# Design review of a minibinder against a Phenylobacterium cupin domain

The target was a cupin domain-containing protein from Phenylobacterium sp., and the sequence used may represent one domain of it.

Target sequence: MPAELTGDIDPTTAWPDNRFAPTANGTSCFVIEVPPDAPYTPPFMHSTETLDYLVVLRGEIYCVLEDGEVLLKTGDICVQRGARHAWSNRTSAPCLLFAVMIDGVSG

The site centred on a target strand running from Cys29 to Glu33. It also took in a partly helical stretch from Asp10 to Phe20 and a loop containing Tyr40 to Phe44.

The binder was a 66-residue minibinder with this starting sequence: SNEIVKLIAIEEDDGIEIYLEDKDGNIYSFKIYPGVFHRFFFTPEEREKIVKKYKEKGIDVEFIFI

Co-folded model of the target and the binder:
Amino acid sequence: MPAELTGDIDPTTAWPDNRFAPTANGTSCFVIEVPPDAPYTPPFMHSTETLDYLVVLRGEIYCVLEDGEVLLKTGDICVQRGARHAWSNRTSAPCLLFAVMIDGVSG
Amino acid sequence: SNEIVKLIAIEEDDGIEIYLEDKDGNIYSFKIYPGVFHRFFFTPEEREKIVKKYKEKGIDVEFIFI
């Protein structure tokens, strides 16, 4: 699916709008810093209708899925296709993730 | 359940800290760094649109400047 190349889209309006997903047919690109998990807090399970490419820039983090979990370490690449997931940082330091989110379409 | 009822966005020079509160009082946080071209993330008009949109979804949004 070709990206829209009009240069007038303000990427900041895409991030908090629609729960941090890009606008329709849009993309977003950012670094997210995930702090260590707060004590006694259940995972924040969420999903977006996007194709996501993530790479761990610093630290490590669990991607918690409905049927398991995967540990991602610095340099690991994760591809998310709209799955329900949570990020869990079980270390004592922040984890940095580089992320590209691409607006997806269901069927 | 992780039903979110409140979002606090703290705008800083290099990014936005986001705090989410669910209906049980659990707090989730993260920080977003959108890039070098957007040191000011939202205009007042954009913030007003966001507050309205999320209010329609049952989420109270508060923007804080530091």

All structures and effects on binding described here were predicted by computation, and none was measured in an experiment. Each variant was made from the baseline, meaning the best design up to that point.

## Tyr28Asn

Tyr28Asn, in the binder's third strand, ranked lower than the starting design and was dropped. It exchanged an aromatic ring for a small polar amide. Neither design could be placed reliably on the target, so no contact explained the difference.

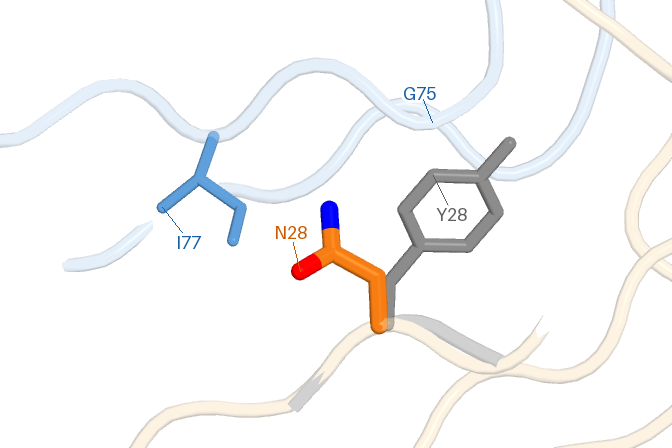
Tyr28Asn near target Gly75 and Ile77, with the old binder laid onto the new pose, the old side chain in gray, the new one in orange and target residues in blue. Throughout, dashed lines are the polar contacts of just the one model drawn; the text goes by what most predictions agree on, which may be fewer bonds.

## Ile18Gly

Ile18Gly, in the second strand, was predicted to be harmful, and the starting design remained the baseline. The binding position was uncertain both before and after. Glycine removes a hydrophobic side chain and favors strands much less than isoleucine does, so the binder's own sheet may have suffered.

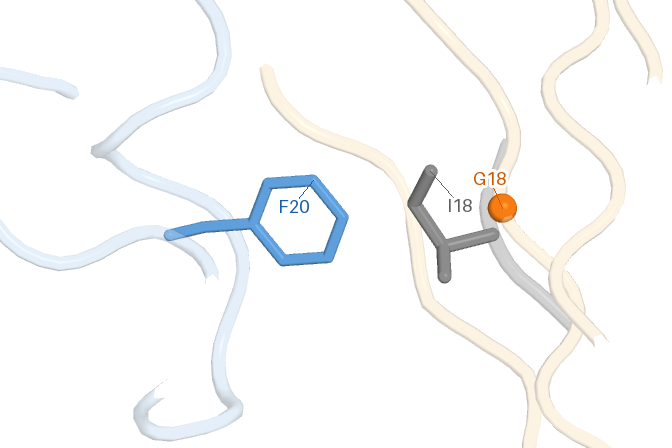
Ile18Gly shown with target Phe20.

## Asn2Gln and Gly35Pro

With the loop mutations Asn2Gln and Gly35Pro, the design was more likely to bind, by the model, and became the baseline. It now adopted a well-defined pose. Binder Gln2 hydrogen-bonded to the backbone of target Pro43 and Met45 and rested against Phe44, while binder Pro35 met target Cys29.

Glutamine reaches farther than asparagine, and proline restricts a loop that glycine leaves flexible. Either effect could have helped, but the mutations were not tested separately.

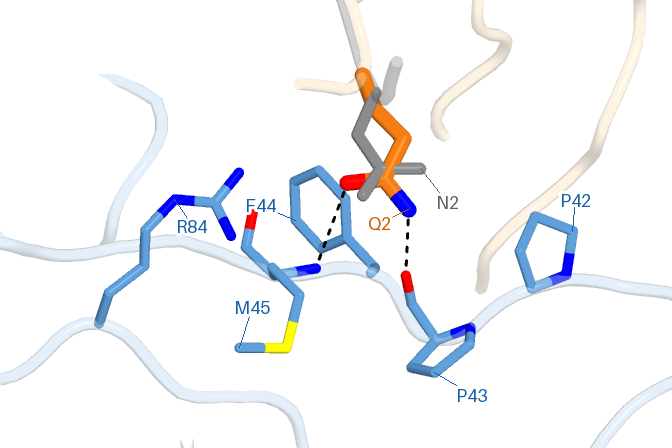
Asn2Gln with target Pro42, Pro43, Phe44, Met45 and Arg84.

## Tyr28Leu

Tyr28Leu decreased predicted affinity relative to the new baseline and was set aside. Binder Tyr28 had lain against Thr41 and Phe44 in the target loop, whereas the leucine variant had no dependable pose. Leucine is hydrophobic but shorter and not flat. Together with the asparagine result, this suggested that the position favored tyrosine's shape or hydroxyl.

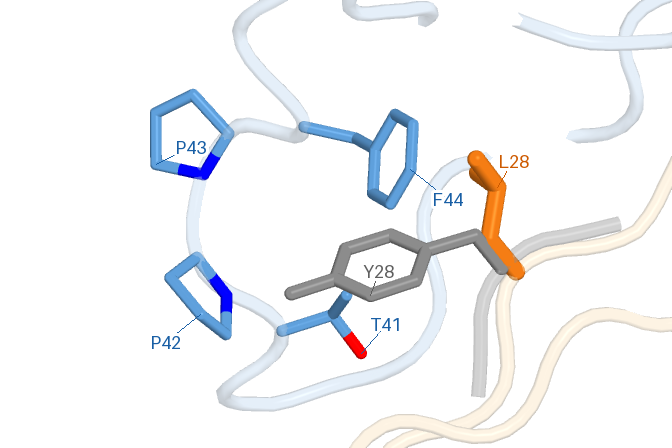
Tyr28Leu beside target Thr41, Pro42, Pro43 and Phe44.

## Tyr33Val and Ile50Val

Pairing Tyr33Val in the third strand with Ile50Val in the helix gave a predicted loss, so neither was kept. Binder Tyr33 had formed a backbone-to-backbone hydrogen bond with target Val31, packed against Val31 and Glu33, and hydrogen-bonded to Glu33. Binder Ile50 had touched target Trp15.

The variant's placement was uncertain. Both mutations shortened a contacting side chain and probably cost packing, though their shares could not be separated.

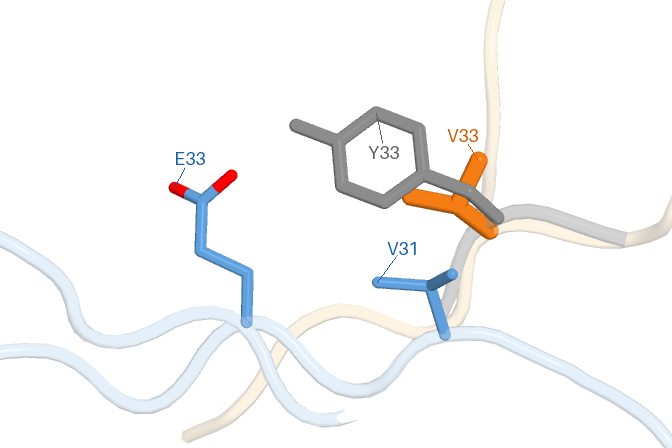
Tyr33Val with target Val31 and Glu33.

## Tyr33Ala

Tyr33Ala on its own ranked far lower and was discarded. The model no longer settled on a pose. Alanine could in principle retain the backbone bond to target Val31, but it has neither a ring to cover Val31 and Glu33 nor a hydroxyl. The tyrosine side chain therefore appeared to support the pairing between the binder and target strands.

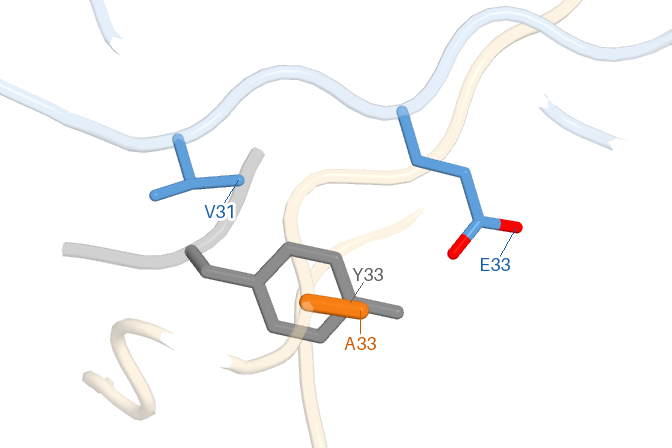
Tyr33Ala near target Val31 and Glu33, with the variant laid onto the earlier design's pose.

## Tyr54Lys

The helix mutation Tyr54Lys made binding less likely, by the model, and the baseline stood. Binder Tyr54 had hydrogen-bonded to the backbone of target Pro16 and leaned against Asp17. With lysine, the pose became unreliable. A positive charge might seem suited to a neighboring aspartate, but it apparently could not replace the ring and its hydrogen bond.

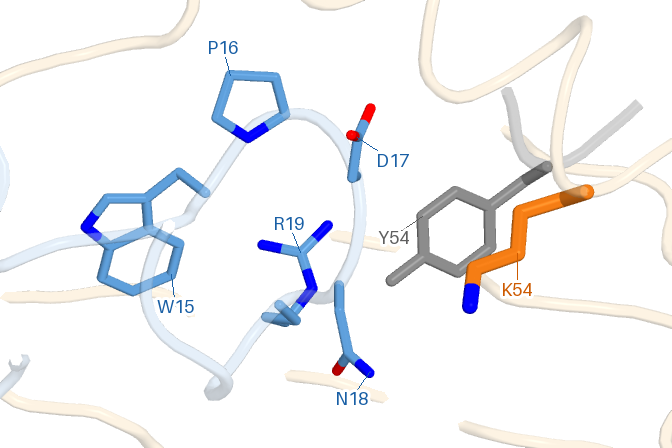
Tyr54Lys alongside the target stretch from Trp15 to Arg19.

## Lys57Met

Lys57Met, about one turn farther along the helix, caused a large predicted loss and was not retained. Binder Lys57 had made a salt bridge with target Asp17, and the variant could not be positioned with confidence. Methionine is similarly long but neutral, which pointed to the missing charge as a likely cause.

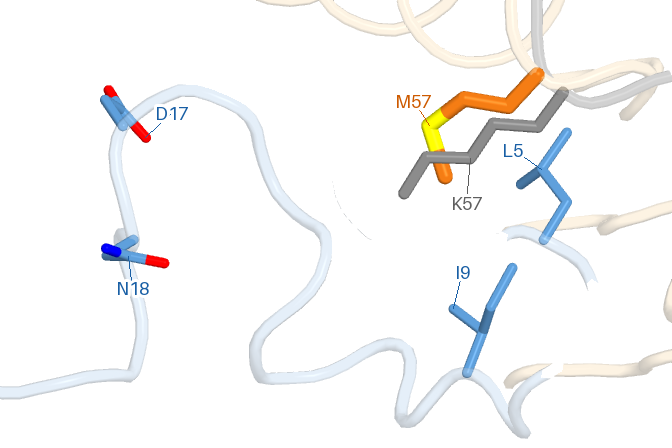
Lys57Met with target Leu5, Ile9, Asp17 and Asn18.

## Lys53Tyr

Lys53Tyr, also in the helix, was predicted to be harmless but offered no clear advantage, so lysine stayed. Binder Lys53 had both packed against target Asp17 and formed a salt bridge with it. Tyrosine gave up the bridge and lay across target Pro16 and Asp17, while binder Ile18 gained contact with target Phe20. The added packing may have offset the lost charge pair.

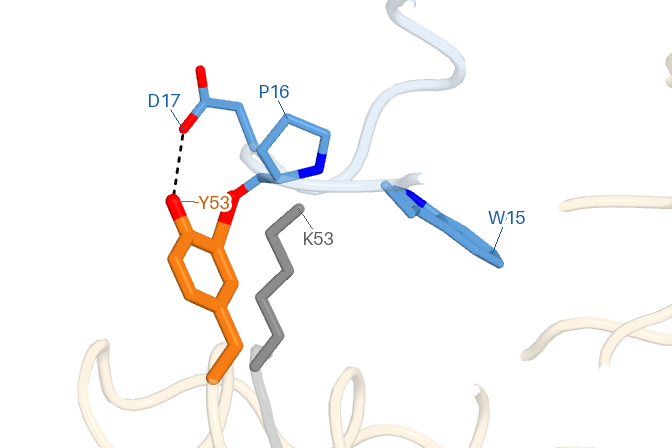
Lys53Tyr beside target Trp15, Pro16 and Asp17.

## Tyr28Trp and Tyr54Glu

When Tyr28Trp and Tyr54Glu were combined, predicted affinity decreased sharply, and both were dropped. Binder Tyr28 had contacted target Thr41 and Phe44, and binder Tyr54 had engaged target Pro16 and Asp17. No trustworthy pose remained after the change. Tryptophan may have been too bulky, and glutamate may have been repelled by Asp17, but neither explanation was tested alone.

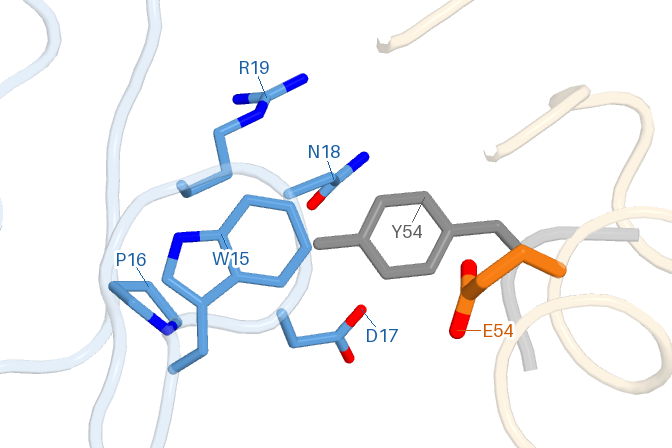
Tyr54Glu near target Trp15 to Arg19, with the variant laid onto the earlier design's pose.

## Asn26Tyr

Asn26Tyr, in the third strand, increased predicted affinity and was carried forward. Asparagine had touched only target Pro42, whereas tyrosine covered Thr41 as well. Nearby, binder Tyr28 gained a hydrogen bond to the backbone of target Pro42. Aromatic rings often stack well against proline, and the broader side chain plausibly seated this end of the strand against the target loop.

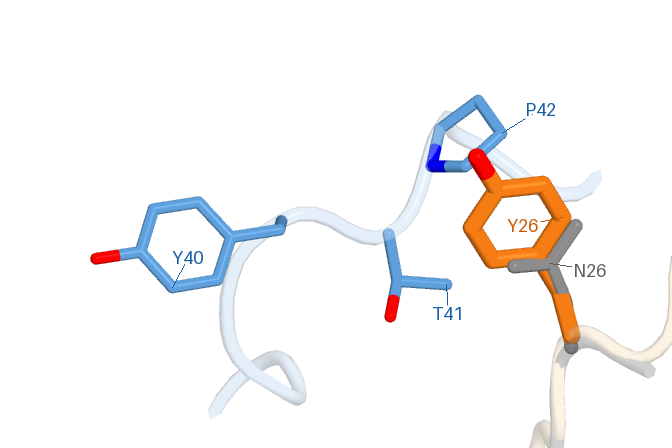
Asn26Tyr with target Tyr40, Thr41 and Pro42.

## Ala9Leu

Ala9Leu, in the first strand, brought a large predicted gain and joined Asn2Gln, Gly35Pro and Asn26Tyr in the baseline. Neither alanine nor leucine made a persistent contact with the target, so direct contacts did not account for it. Leucine may have filled space within the binder and steadied the sheet that presented the interface residues.

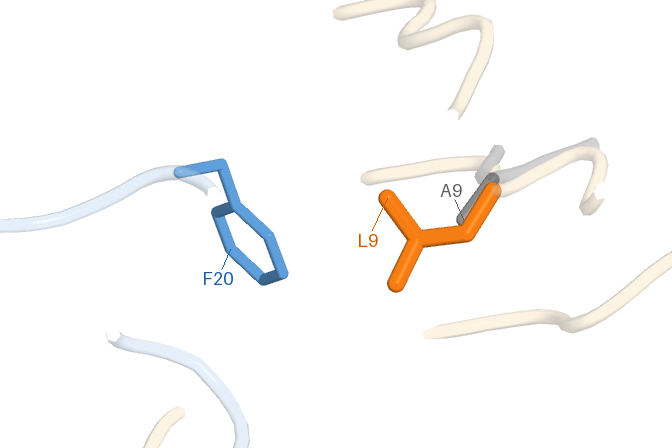
Ala9Leu shown with target Phe20.

## Ile16Leu and Ile32Lys

The variant carrying Ile16Leu in the second strand and Ile32Lys in the third ranked far lower and was rejected. Binder Ile32 had nestled against target Phe20, Phe30 and Ile32, but lysine retained only Phe30. Binder position 16 lost its faint contact with target Arg19. The pose also moved, bringing binder Ile50 against target Pro11.

Placing a charge in a hydrophobic patch seemed the likelier problem, although a contribution from Ile16Leu could not be excluded.

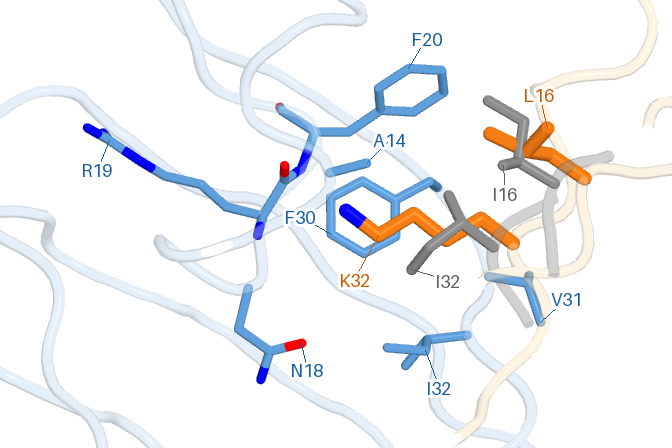
Ile32Lys and Ile16Leu with target residues including Arg19, Phe20, Phe30 and Ile32.

## Leu7Ile

Leu7Ile, in the first strand, left predicted affinity about the same and was not adopted. Neither residue engaged the target consistently. Exchanging two hydrophobic side chains of equal size presumably disturbed the binder's fold very little.

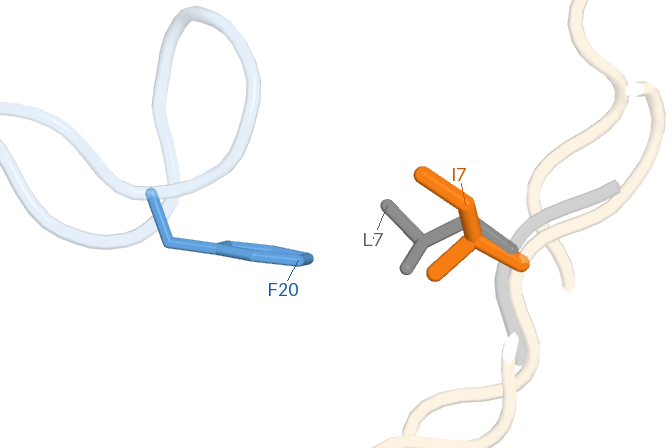
Leu7Ile shown with target Phe20.

## Gly15Ser

For Gly15Ser, in the second strand, the result was a predicted loss, and glycine was kept. The position had no lasting target contact in either design, leaving the cause unclear. Glycine may have allowed a local backbone shape that serine adopts less easily.

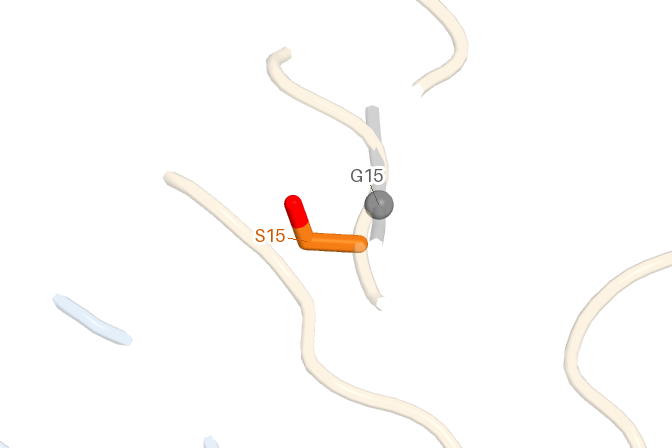
Gly15Ser, with no target residue close enough to be drawn.

## His38Tyr

The loop mutation His38Tyr was predicted to be strongly harmful, so the baseline was unchanged. Binder His38 had hydrogen-bonded to target Asp10, while tyrosine found no stable partner on the target. Tyrosine can also donate a hydrogen bond, but its hydroxyl lies farther out than histidine's ring nitrogens and probably did not fit the same geometry.

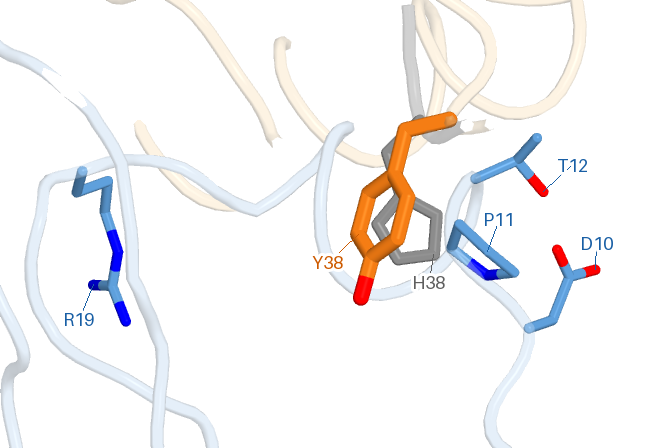
His38Tyr with target Asp10, Pro11, Thr12 and Arg19.

## Lys31Arg and Phe41Gln

Together, Lys31Arg in the third strand and Phe41Gln in a loop made the design much less likely to bind, by the model, and neither was kept. Binder Arg31 preserved the backbone hydrogen bond with target Glu33 and added packing and a salt bridge to it. Binder Gln41 lost the glancing contact that phenylalanine had made with target Arg19.

These contacts poorly explained so large a loss. Phe41 may have supported the binder's loop, but neither mutation was isolated. A new salt bridge was no guarantee of a predicted gain.

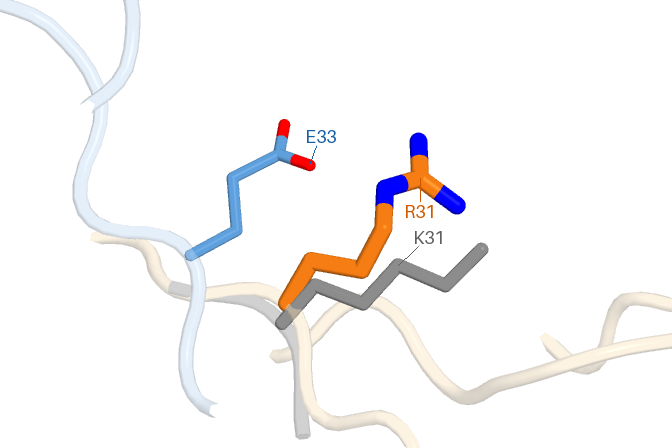
Lys31Arg beside target Glu33.

## The resulting design

The best design overall carried Asn2Gln, Ala9Leu, Asn26Tyr and Gly35Pro. It ranked far higher than the start and had a confidently predicted interface.

Final sequence: SQEIVKLILIEEDDGIEIYLEDKDGYIYSFKIYPPVFHRFFFTPEEREKIVKKYKEKGIDVEFIFI

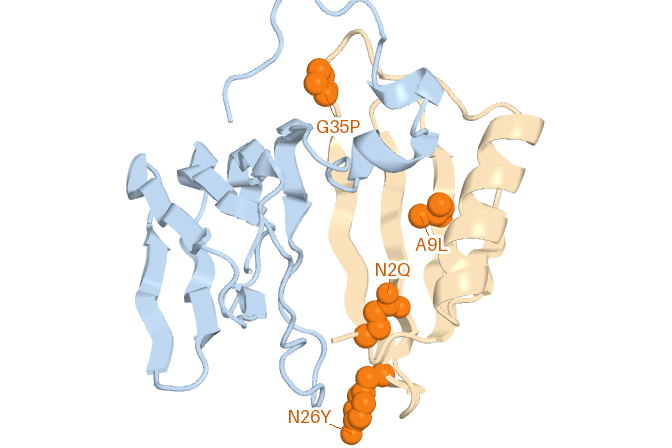
The whole final complex, with the target in pale blue, the binder in pale orange and the side chains that differ from the start as orange spheres.

## What the predictions favored

The predictions favored a binder strand paired with the target's, through backbone hydrogen bonds from binder Lys31 to target Glu33 and from binder Tyr33 to target Val31. Tyrosine was preferred at binder position 33, next to a hydrophobic residue at 32 facing target Phe20, Phe30 and Ile32. Binder Ile18 and Phe30 added to that patch, and Pro35 met target Cys29.

At the target's Thr41 to Phe44 loop, the model preferred tyrosines at binder positions 26 and 28, accompanied by Ile4 and Leu20. Elsewhere it favored binder His38 opposite target Asp10, while binder Phe40, Phe42, Ile50 and Lys53 engaged the surface formed by target Pro16, Asp17 and Arg19. Binder Tyr54 and Lys57 mattered when tested, although they, like Gln2, were not among the final contacts. Leucine at binder position 9 and glycine at 15 were preferred despite making no steady contact.

The predictions argued against shrinking the binder's Tyr28 or Tyr33, lengthening His38 to tyrosine, charging position 54 or neutralizing 57. With less certainty, they also argued against a charge at 32 or a polar replacement for Phe41.